Nanobody variants against an Immunity protein 35 domain

A tryptophan, flanked by a valine and a proline, marks this site on an Immunity protein 35 domain-containing protein from Thermomonosporaceae. The structures and binding effects here, however plausible, are computed rather than measured.

Target: MITREQVVERSRAMFDNAPSARGRRFDVGVHEFDLGFVVWPVEPPPADWSRPPSTIGGSVLVIDRQTGRSSVWPRLAAPQVAELYRRSLSS

Starting nanobody: AVQLQASGGGFVQPGGSLRLSCAASGFTGIILQMGWFRQAPGKEREFVSAIFGPIDYPYYADSVKGRFTISRDNSKNTVYLQMNSLRAEDTATYYCAAESLDGEYYPFEFIYWGQGTQVTVSS

Modelled complex:
């Protein structure tokens, strides 16, 4: 089973290395639920930067607690994403 | 080259309707989402609606839910935004945008943007 700490470290690396990152560094938003973790990138406040923040409405990830596998989901409120994920497993 | 071509904007009275379309071409990866953002003068660009392609899931900003409907054609390269019960606050430039899956790491934002189309709702 994957731990919260492993999820955060893996997700930070993934967000920082995505093509859309364009050299930015991200914090990791995390919502934990029984089946896993909803994670999304959080851009630091731009107070020290002249560029605007990244656009909203991109995808988020769900990382399954048991398998450690990621899947891509719409950027809704994290509990809604968790519910969509849960429903997807009961096909 | 990736292109998003938006059309369908116009001038309409409050309570009226408009339908926007956005056609995508030139993509080499998987389009995860296509959707719409808008920006009024002096305001930040805001999310309006998108379809999440892998599960054919439409979703909406709270301000437009119940009034706007997003859909796409069978080719999945064109999305539409049906805008009903339009209000003055819906006046904005509307931008089509897309999120694509590139390689192993996901982009996590809408990277591709079309030219804006103006929607003006005037009393």
């Amino acid at each position: 089973m994957i731990t919260r700490e492993q999820v955060v470290e893996r997700s930070r690396a993934m967000f920082d290395n995505a093509p859309s990152a364009r050299g930015r560094r991200f914090d990791v938003g995390v919502h934990e639920f029984d089946l896993g973790f909803v994670v999304w990138p959080v851009e630091p406040p731009p107070a020290d930067w002249s560029r605007p923040p990244s656009t909203i409405g991109g995808s988020v990830l769900v990382i399954d607690r048991q398998t450690g596998r990621s899947s891509v989901w719409p950027r809704l409120a994290a509990p809604q994403v968790a519910e969509l994920y849960r429903r997807s497993l009961s096909s | 080259a990736v292109q998003l071509q938006a059309s369908g904007g116009g001038f309409v009275q409050p309570g009226g309707s408009l339908r926007l379309s956005c056609a995508a071409s030139g993509f080499t990866g998987i389009i995860l989402q296509m959707g719409w953002f808008r920006q009024a003068p002096g305001k930040e660009r805001e999310f309006v609606s998108a379809i999440f392609g892998p599960i054919d899931y439409p979703y909406y900003a709270d301000s437009v839910k119940g009034r706007f409907t997003i859909s796409r054609d069978n080719s999945k390269n064109t999305v539409y935004l049906q805008m009903n019960s339009l209000r003055a606050e819906d006046t904005a430039t509307y931008y089509c945008a897309a999120e694509s899956l590139d390689g192993e790491y996901y982009p996590f934002e809408f990277i591709y943007w079309g030219q804006g189309t103006q929607v003006t709702v005037s009393s």

Numbering is sequential along each chain, not an antibody scheme. The binder's CDR2 covers target Trp73 and its neighbours, while CDR3 reaches target Phe15, Pro41, Leu61 and the loop containing Gly57 and Gly58. Each variant is made from the incumbent, the best design so far, and its changes carry forward only if it takes that place.

Compared with the starting design, the binder carrying Glu109 to Gln and Phe110 to Gln shows a large predicted loss of affinity. These CDR3 changes remove the charge that pairs with target Arg22 and Arg24 and the ring covering target Gly57 and Gly58. No reliable pose emerges, and the two effects cannot be separated.

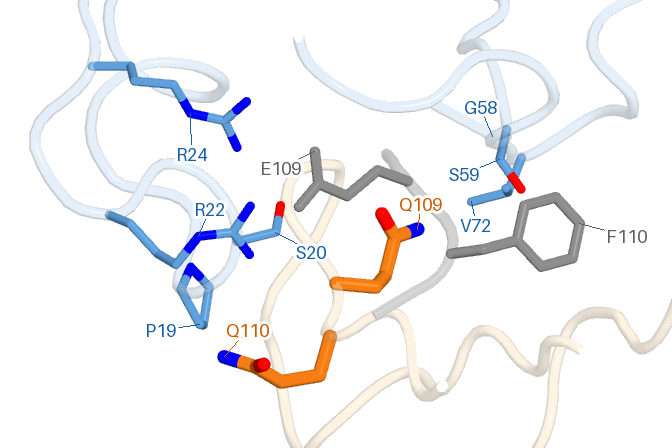
Glu109 to Gln and Phe110 to Gln, overlaid on the earlier pose near target Arg22, Arg24 and Gly58, with old side chains gray, new ones orange and target residues blue. Throughout, dashed lines are the polar contacts of just the one model drawn; a bond that most other predictions lack is treated as absent in the text.

The variant with Tyr57 to Ile and Phe108 to Thr is assessed next, and its predicted binding is far weaker than the incumbent's. Binder Tyr57 rests against target Leu76 and Leu84, and binder Phe108 against target Phe15, Pro41 and Leu61. Smaller side chains may underfill these hydrophobic patches, though their placement is uncertain.

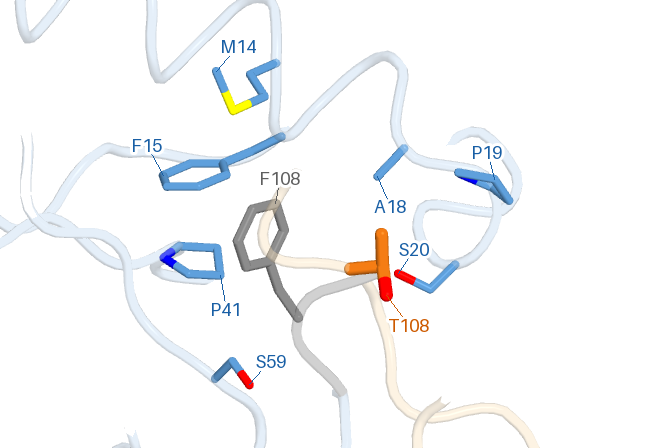
Phe108 to Thr, overlaid on the earlier pose near target Phe15 and Pro41.

The binder is altered by Phe110 to Thr alone, and its predicted grip loosens. The new pose is unresolved. Glycines leave their backbone exposed, so a flat ring plausibly covers target Gly57 and Gly58 better than a short, branched side chain.

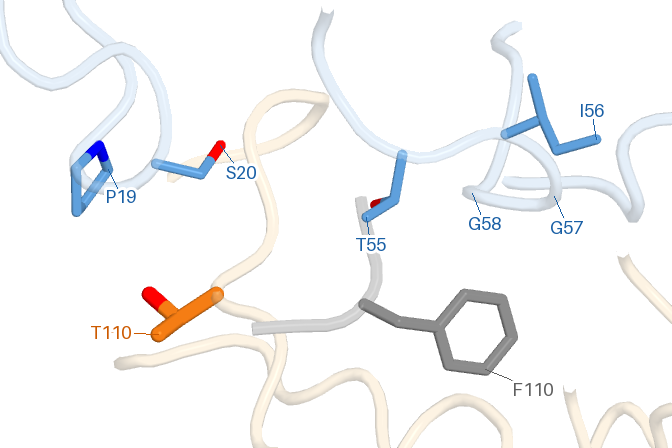
Phe110 to Thr, overlaid on the earlier pose near target Gly57 and Gly58.

Against the incumbent, the binder carrying Tyr105 to Ser shows about the same predicted affinity. This CDR3 position trades contact with target Ala18 for Pro19, and binder Glu109 loses its salt bridge to target Arg22. Neither the ring nor that bridge appears essential, but the incumbent stays.

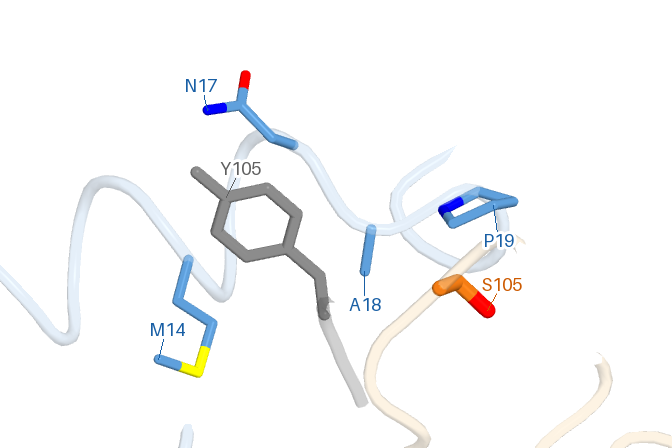
Tyr105 to Ser, with target Ala18 and Pro19.

For the variant with Phe108 to Ile and Glu109 to Thr, computed binding is weaker than the incumbent's. CDR3 gives up both its ring against target Phe15, Pro41 and Leu61 and its charge beside the target arginines. Either could matter, and the new contacts cannot be assigned.

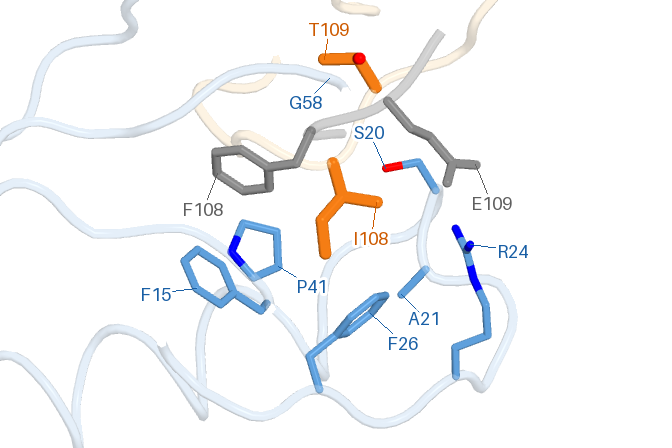
Phe108 to Ile and Glu109 to Thr, with target Phe15, Arg24 and Pro41.

Changing Phe52 to Arg greatly loosens the binder's predicted grip. The CDR2 phenylalanine lies across target Val72, Trp73 and Pro74. A charged side chain probably suits this nonpolar surface poorly, although there is no dependable pose to inspect.

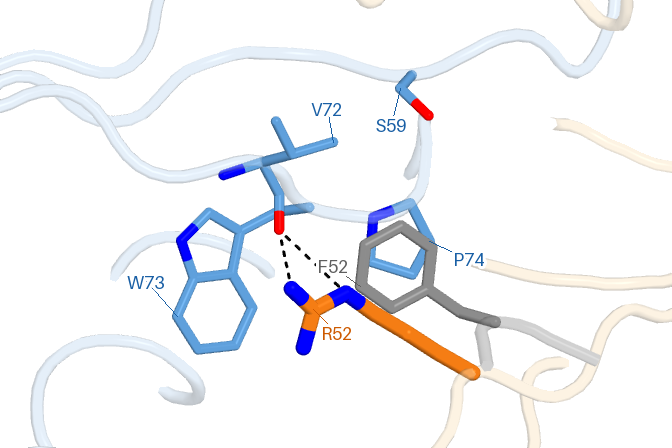
Phe52 to Arg, with target Val72, Trp73 and Pro74.

Relative to the incumbent, the binder carrying Tyr106 to Leu gains predicted affinity. The CDR3 tyrosine touches target Leu61 and Val72, whereas leucine keeps only Val72, and binder Gln33 loses its hydrogen bond to target Ser59. Leucine may fit more easily, but the contacts do not explain the gain. This variant becomes the incumbent.

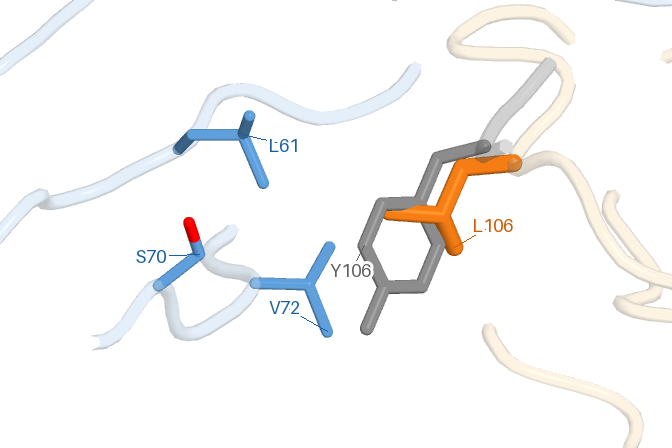
Tyr106 to Leu, with target Leu61 and Val72.

Next comes the variant with Gln33 to Pro and Tyr59 to Gln, whose modelled binding is far weaker. In the incumbent, CDR1's Gln33 hydrogen-bonds to the backbone of target Gly58, and CDR2's Tyr59 leans on target Pro74 and Leu76. Proline cannot donate a hydrogen bond and glutamine offers less nonpolar surface, so either may contribute. The pose is indeterminate.

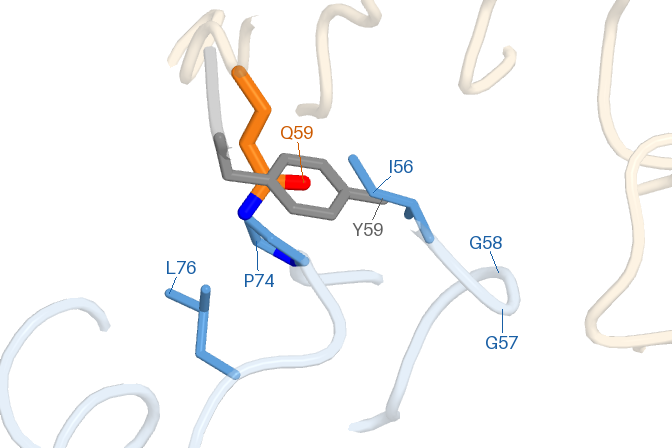
Tyr59 to Gln, with target Pro74 and Leu76.

The binder is altered by Tyr59 to Thr and Phe110 to Val, and its predicted grip loosens sharply. Rings are removed from beside target Pro74 and Leu76 and from the target's glycine pair. The short replacements cannot be placed reliably, but probably lack the same reach.

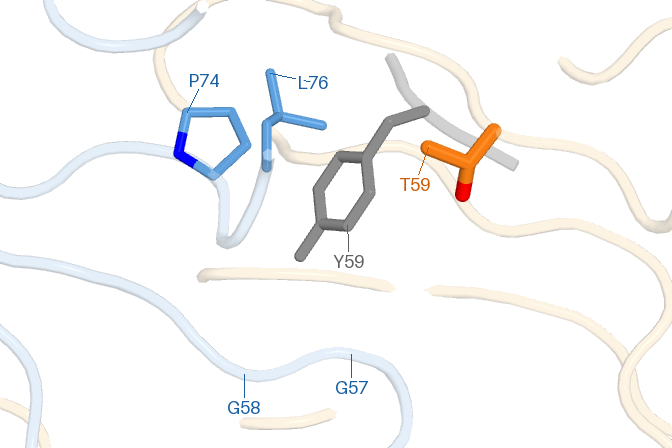
Tyr59 to Thr, with target Pro74 and Leu76.

Compared with the incumbent, the binder carrying Asp102 to Glu and Phe110 to Tyr shows a predicted gain in affinity. The ring's contacts move from target Gly57 and Gly58 to Ile56 and Gly57. Binder Glu99 gains packing against target Ser59, while binder Gln33 loses its bond to target Gly58. Binder position 102 has no steady contact either way, so tyrosine's role is easier to picture, though not isolated. Both changes carry forward.

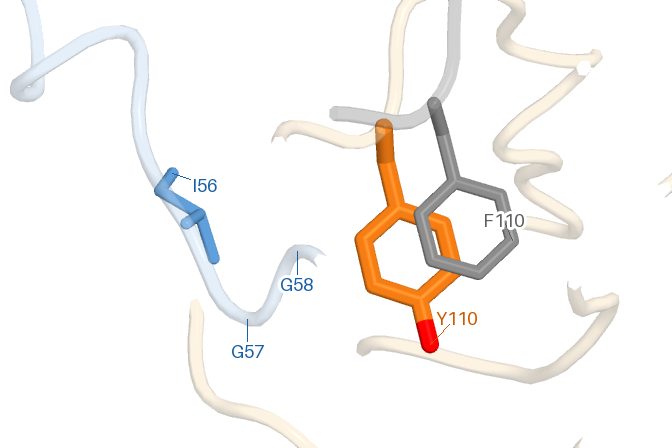
Phe110 to Tyr, with target Ile56, Gly57 and Gly58.

In the variant with Glu99 to Ile and Pro107 to Glu, predicted binding is far weaker than the incumbent's. Binder Ile99 still touches target Gly58 but lacks glutamate's hydrogen bonds to target Ser59. Binder Glu107 bonds to target Ser20, as the proline's backbone does, and adds contact with target Pro19. Losing the Ser59 bonds may be costly, though the second change and a shifted pose cloud that reading.

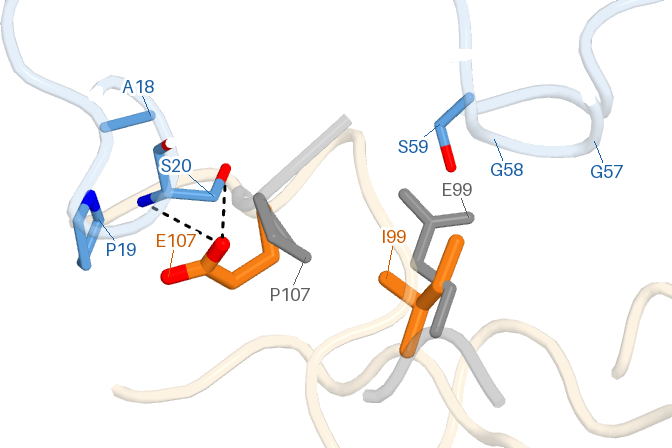
Glu99 to Ile and Pro107 to Glu, with target Ser20, Gly58 and Ser59.

Changing Ile111 to Arg loosens the modelled grip. The CDR3 isoleucine only grazes target Ser20, and arginine finds no steady partner. The cost may be indirect, since binder Pro107 loses its bond to target Ser20 and binder Phe108 loses contact with target Met14.

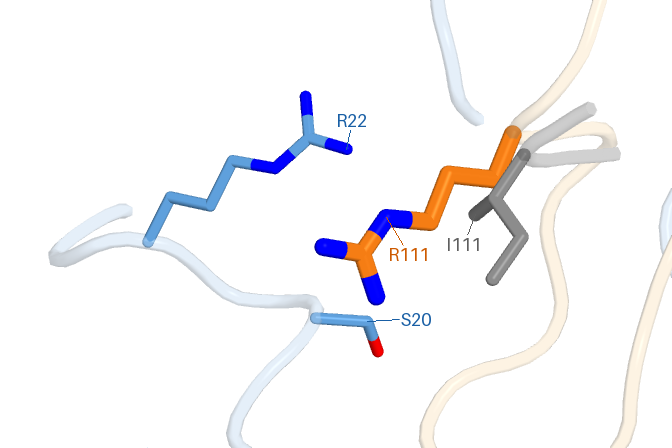
Ile111 to Arg, with target Ser20 and Arg22.

Against the incumbent, the binder carrying Gln33 to Asn shows a large predicted loss of affinity. Glutamine here bonds to the backbone of target Gly57, while the shorter asparagine bonds to target Gly58 and Ser59. The pose shifts, and binder Glu99, Tyr105 and Leu106 lose packing. New contacts elsewhere apparently fail to compensate.

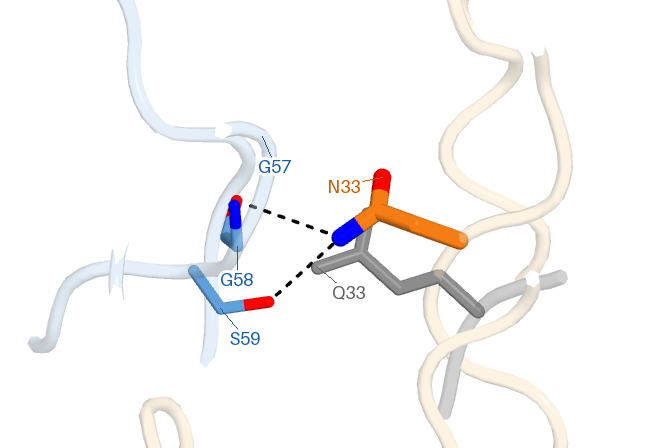
Gln33 to Asn, with target Gly57, Gly58 and Ser59.

The variant with Gly53 to Phe and Asp56 to Asn is assessed next, and its predicted binding is stronger than the incumbent's. Neither CDR2 position steadily touches the target before or after, and binder Glu109 loses its bridge to target Arg22, so the contacts leave the gain unexplained. Replacing glycine might restrain the loop. Both changes carry forward.

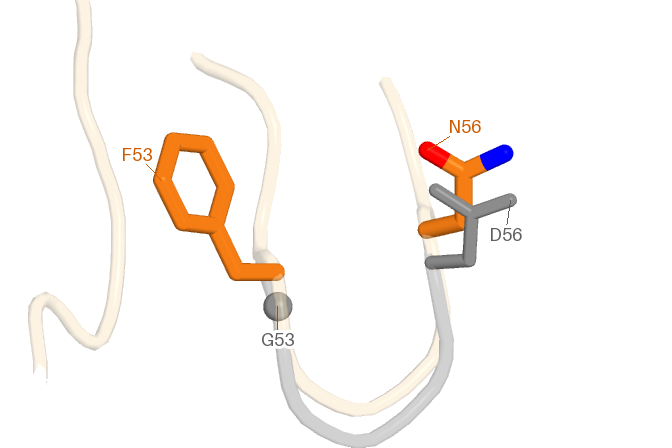
Gly53 to Phe and Asp56 to Asn, with no target residue near enough to draw.

The binder is altered by Ile55 to Leu and Glu102 to Asn, and its expected grip loosens greatly. Binder position 55 stays against target Trp73, while binder position 102 loses a faint contact with target Ser20. Binder Leu106 moves from target Val72 to Ala18, suggesting a CDR3 rearrangement that cannot be traced to either change alone.

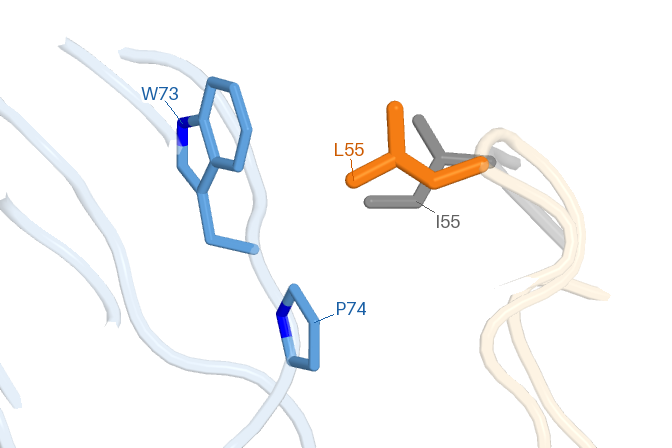
Ile55 to Leu, with target Trp73 and Pro74.

Relative to the incumbent, the binder carrying Tyr110 to Thr shows a steep drop in predicted affinity. The tyrosine now lies over target Gly57 and Gly58. Threonine yields no trustworthy pose, again suggesting that this loop needs a broad ring against it.

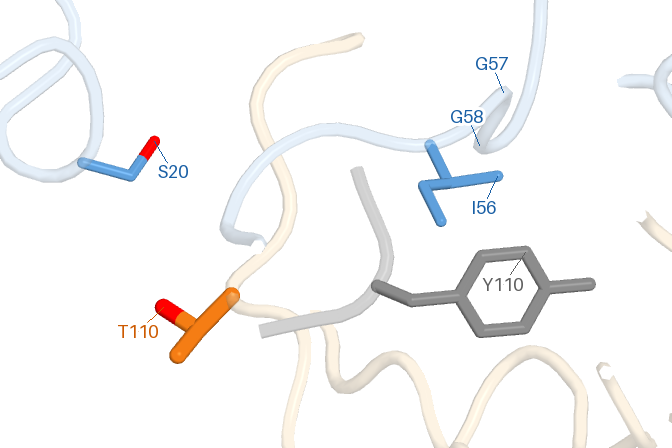
Tyr110 to Thr, overlaid on the earlier pose near target Gly57 and Gly58.

For the variant with Glu102 to Gln and Tyr110 to Arg, computed binding is far weaker. It loses a charge that brushes target Ser20 and the ring over the target glycines. Arginine's length may be no substitute for a ring, but the changes are confounded and the pose is uncertain.

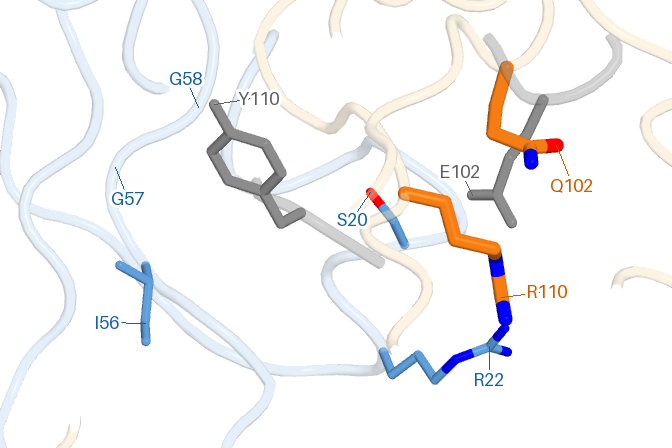
Tyr110 to Arg and Glu102 to Gln, overlaid on the earlier pose near target Ser20, Gly57 and Gly58.

Changing Glu109 to Gly and Tyr110 to Phe greatly loosens the predicted grip. The salt bridge to target Arg24 disappears, and the ring leaves the glycines and merely skims target Ile56. Phenylalanine covers those glycines in earlier designs, so the lost charge or added flexibility at binder position 109 is a plausible, unproven cause.

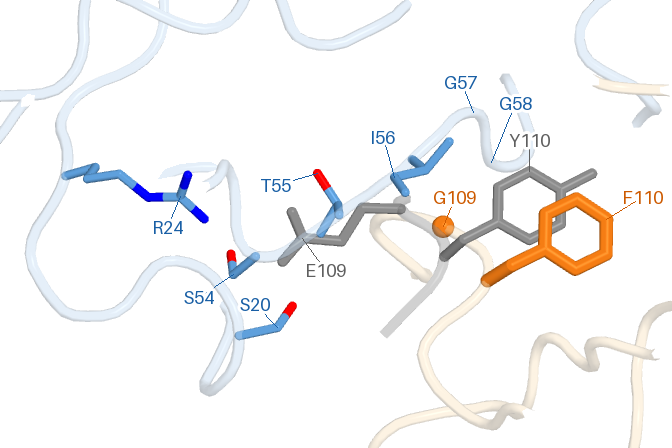
Glu109 to Gly and Tyr110 to Phe, with target Arg24, Ile56 and Gly58.

Compared with the incumbent, the binder carrying Phe108 to Ile shows a large predicted loss of affinity. Isoleucine keeps target Phe15 and Pro41 and gains neighbours including Ser20 and Phe26, but loses target Met14, Leu61 and a backbone hydrogen bond to Gly58. The ring's particular fit seems to matter more than added contacts.

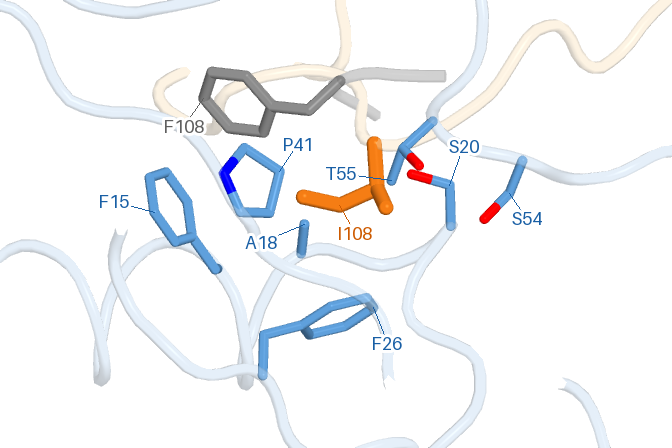
Phe108 to Ile, with target Phe15, Phe26 and Pro41.

The best design overall carries Gly53 to Phe, Asp56 to Asn, Asp102 to Glu, Tyr106 to Leu and Phe110 to Tyr. It is predicted to bind far better than the start, with moderate confidence in its interface.

Final sequence: AVQLQASGGGFVQPGGSLRLSCAASGFTGIILQMGWFRQAPGKEREFVSAIFFPINYPYYADSVKGRFTISRDNSKNTVYLQMNSLRAEDTATYYCAAESLEGEYLPFEYIYWGQGTQVTVSS

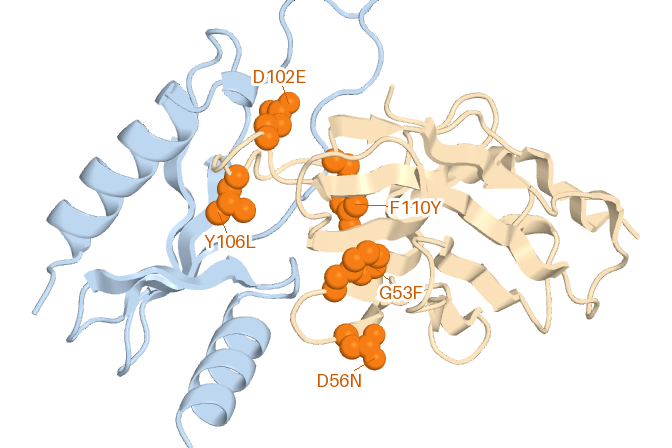
The final complex, with the target pale blue, the binder pale orange and changed side chains as orange spheres.

The predictions favor two aromatic anchors in the binder's CDR3: phenylalanine at 108 against target Met14, Phe15, Pro41 and Leu61, and a ring at 110 over the target's glycine pair. Single changes also support binder Phe52 against target Trp73, leucine over tyrosine at binder 106, and glutamine over asparagine at binder 33. Paired changes argue less firmly for keeping binder Tyr57 and Tyr59 around target Leu76, binder Glu99 bonded to target Ser59, and binder Glu109 beside target Arg24. The predictions disfavor short, branched replacements for the anchors, arginine at binder 52 or 111, and new hydrogen bonds that come with a shifted pose.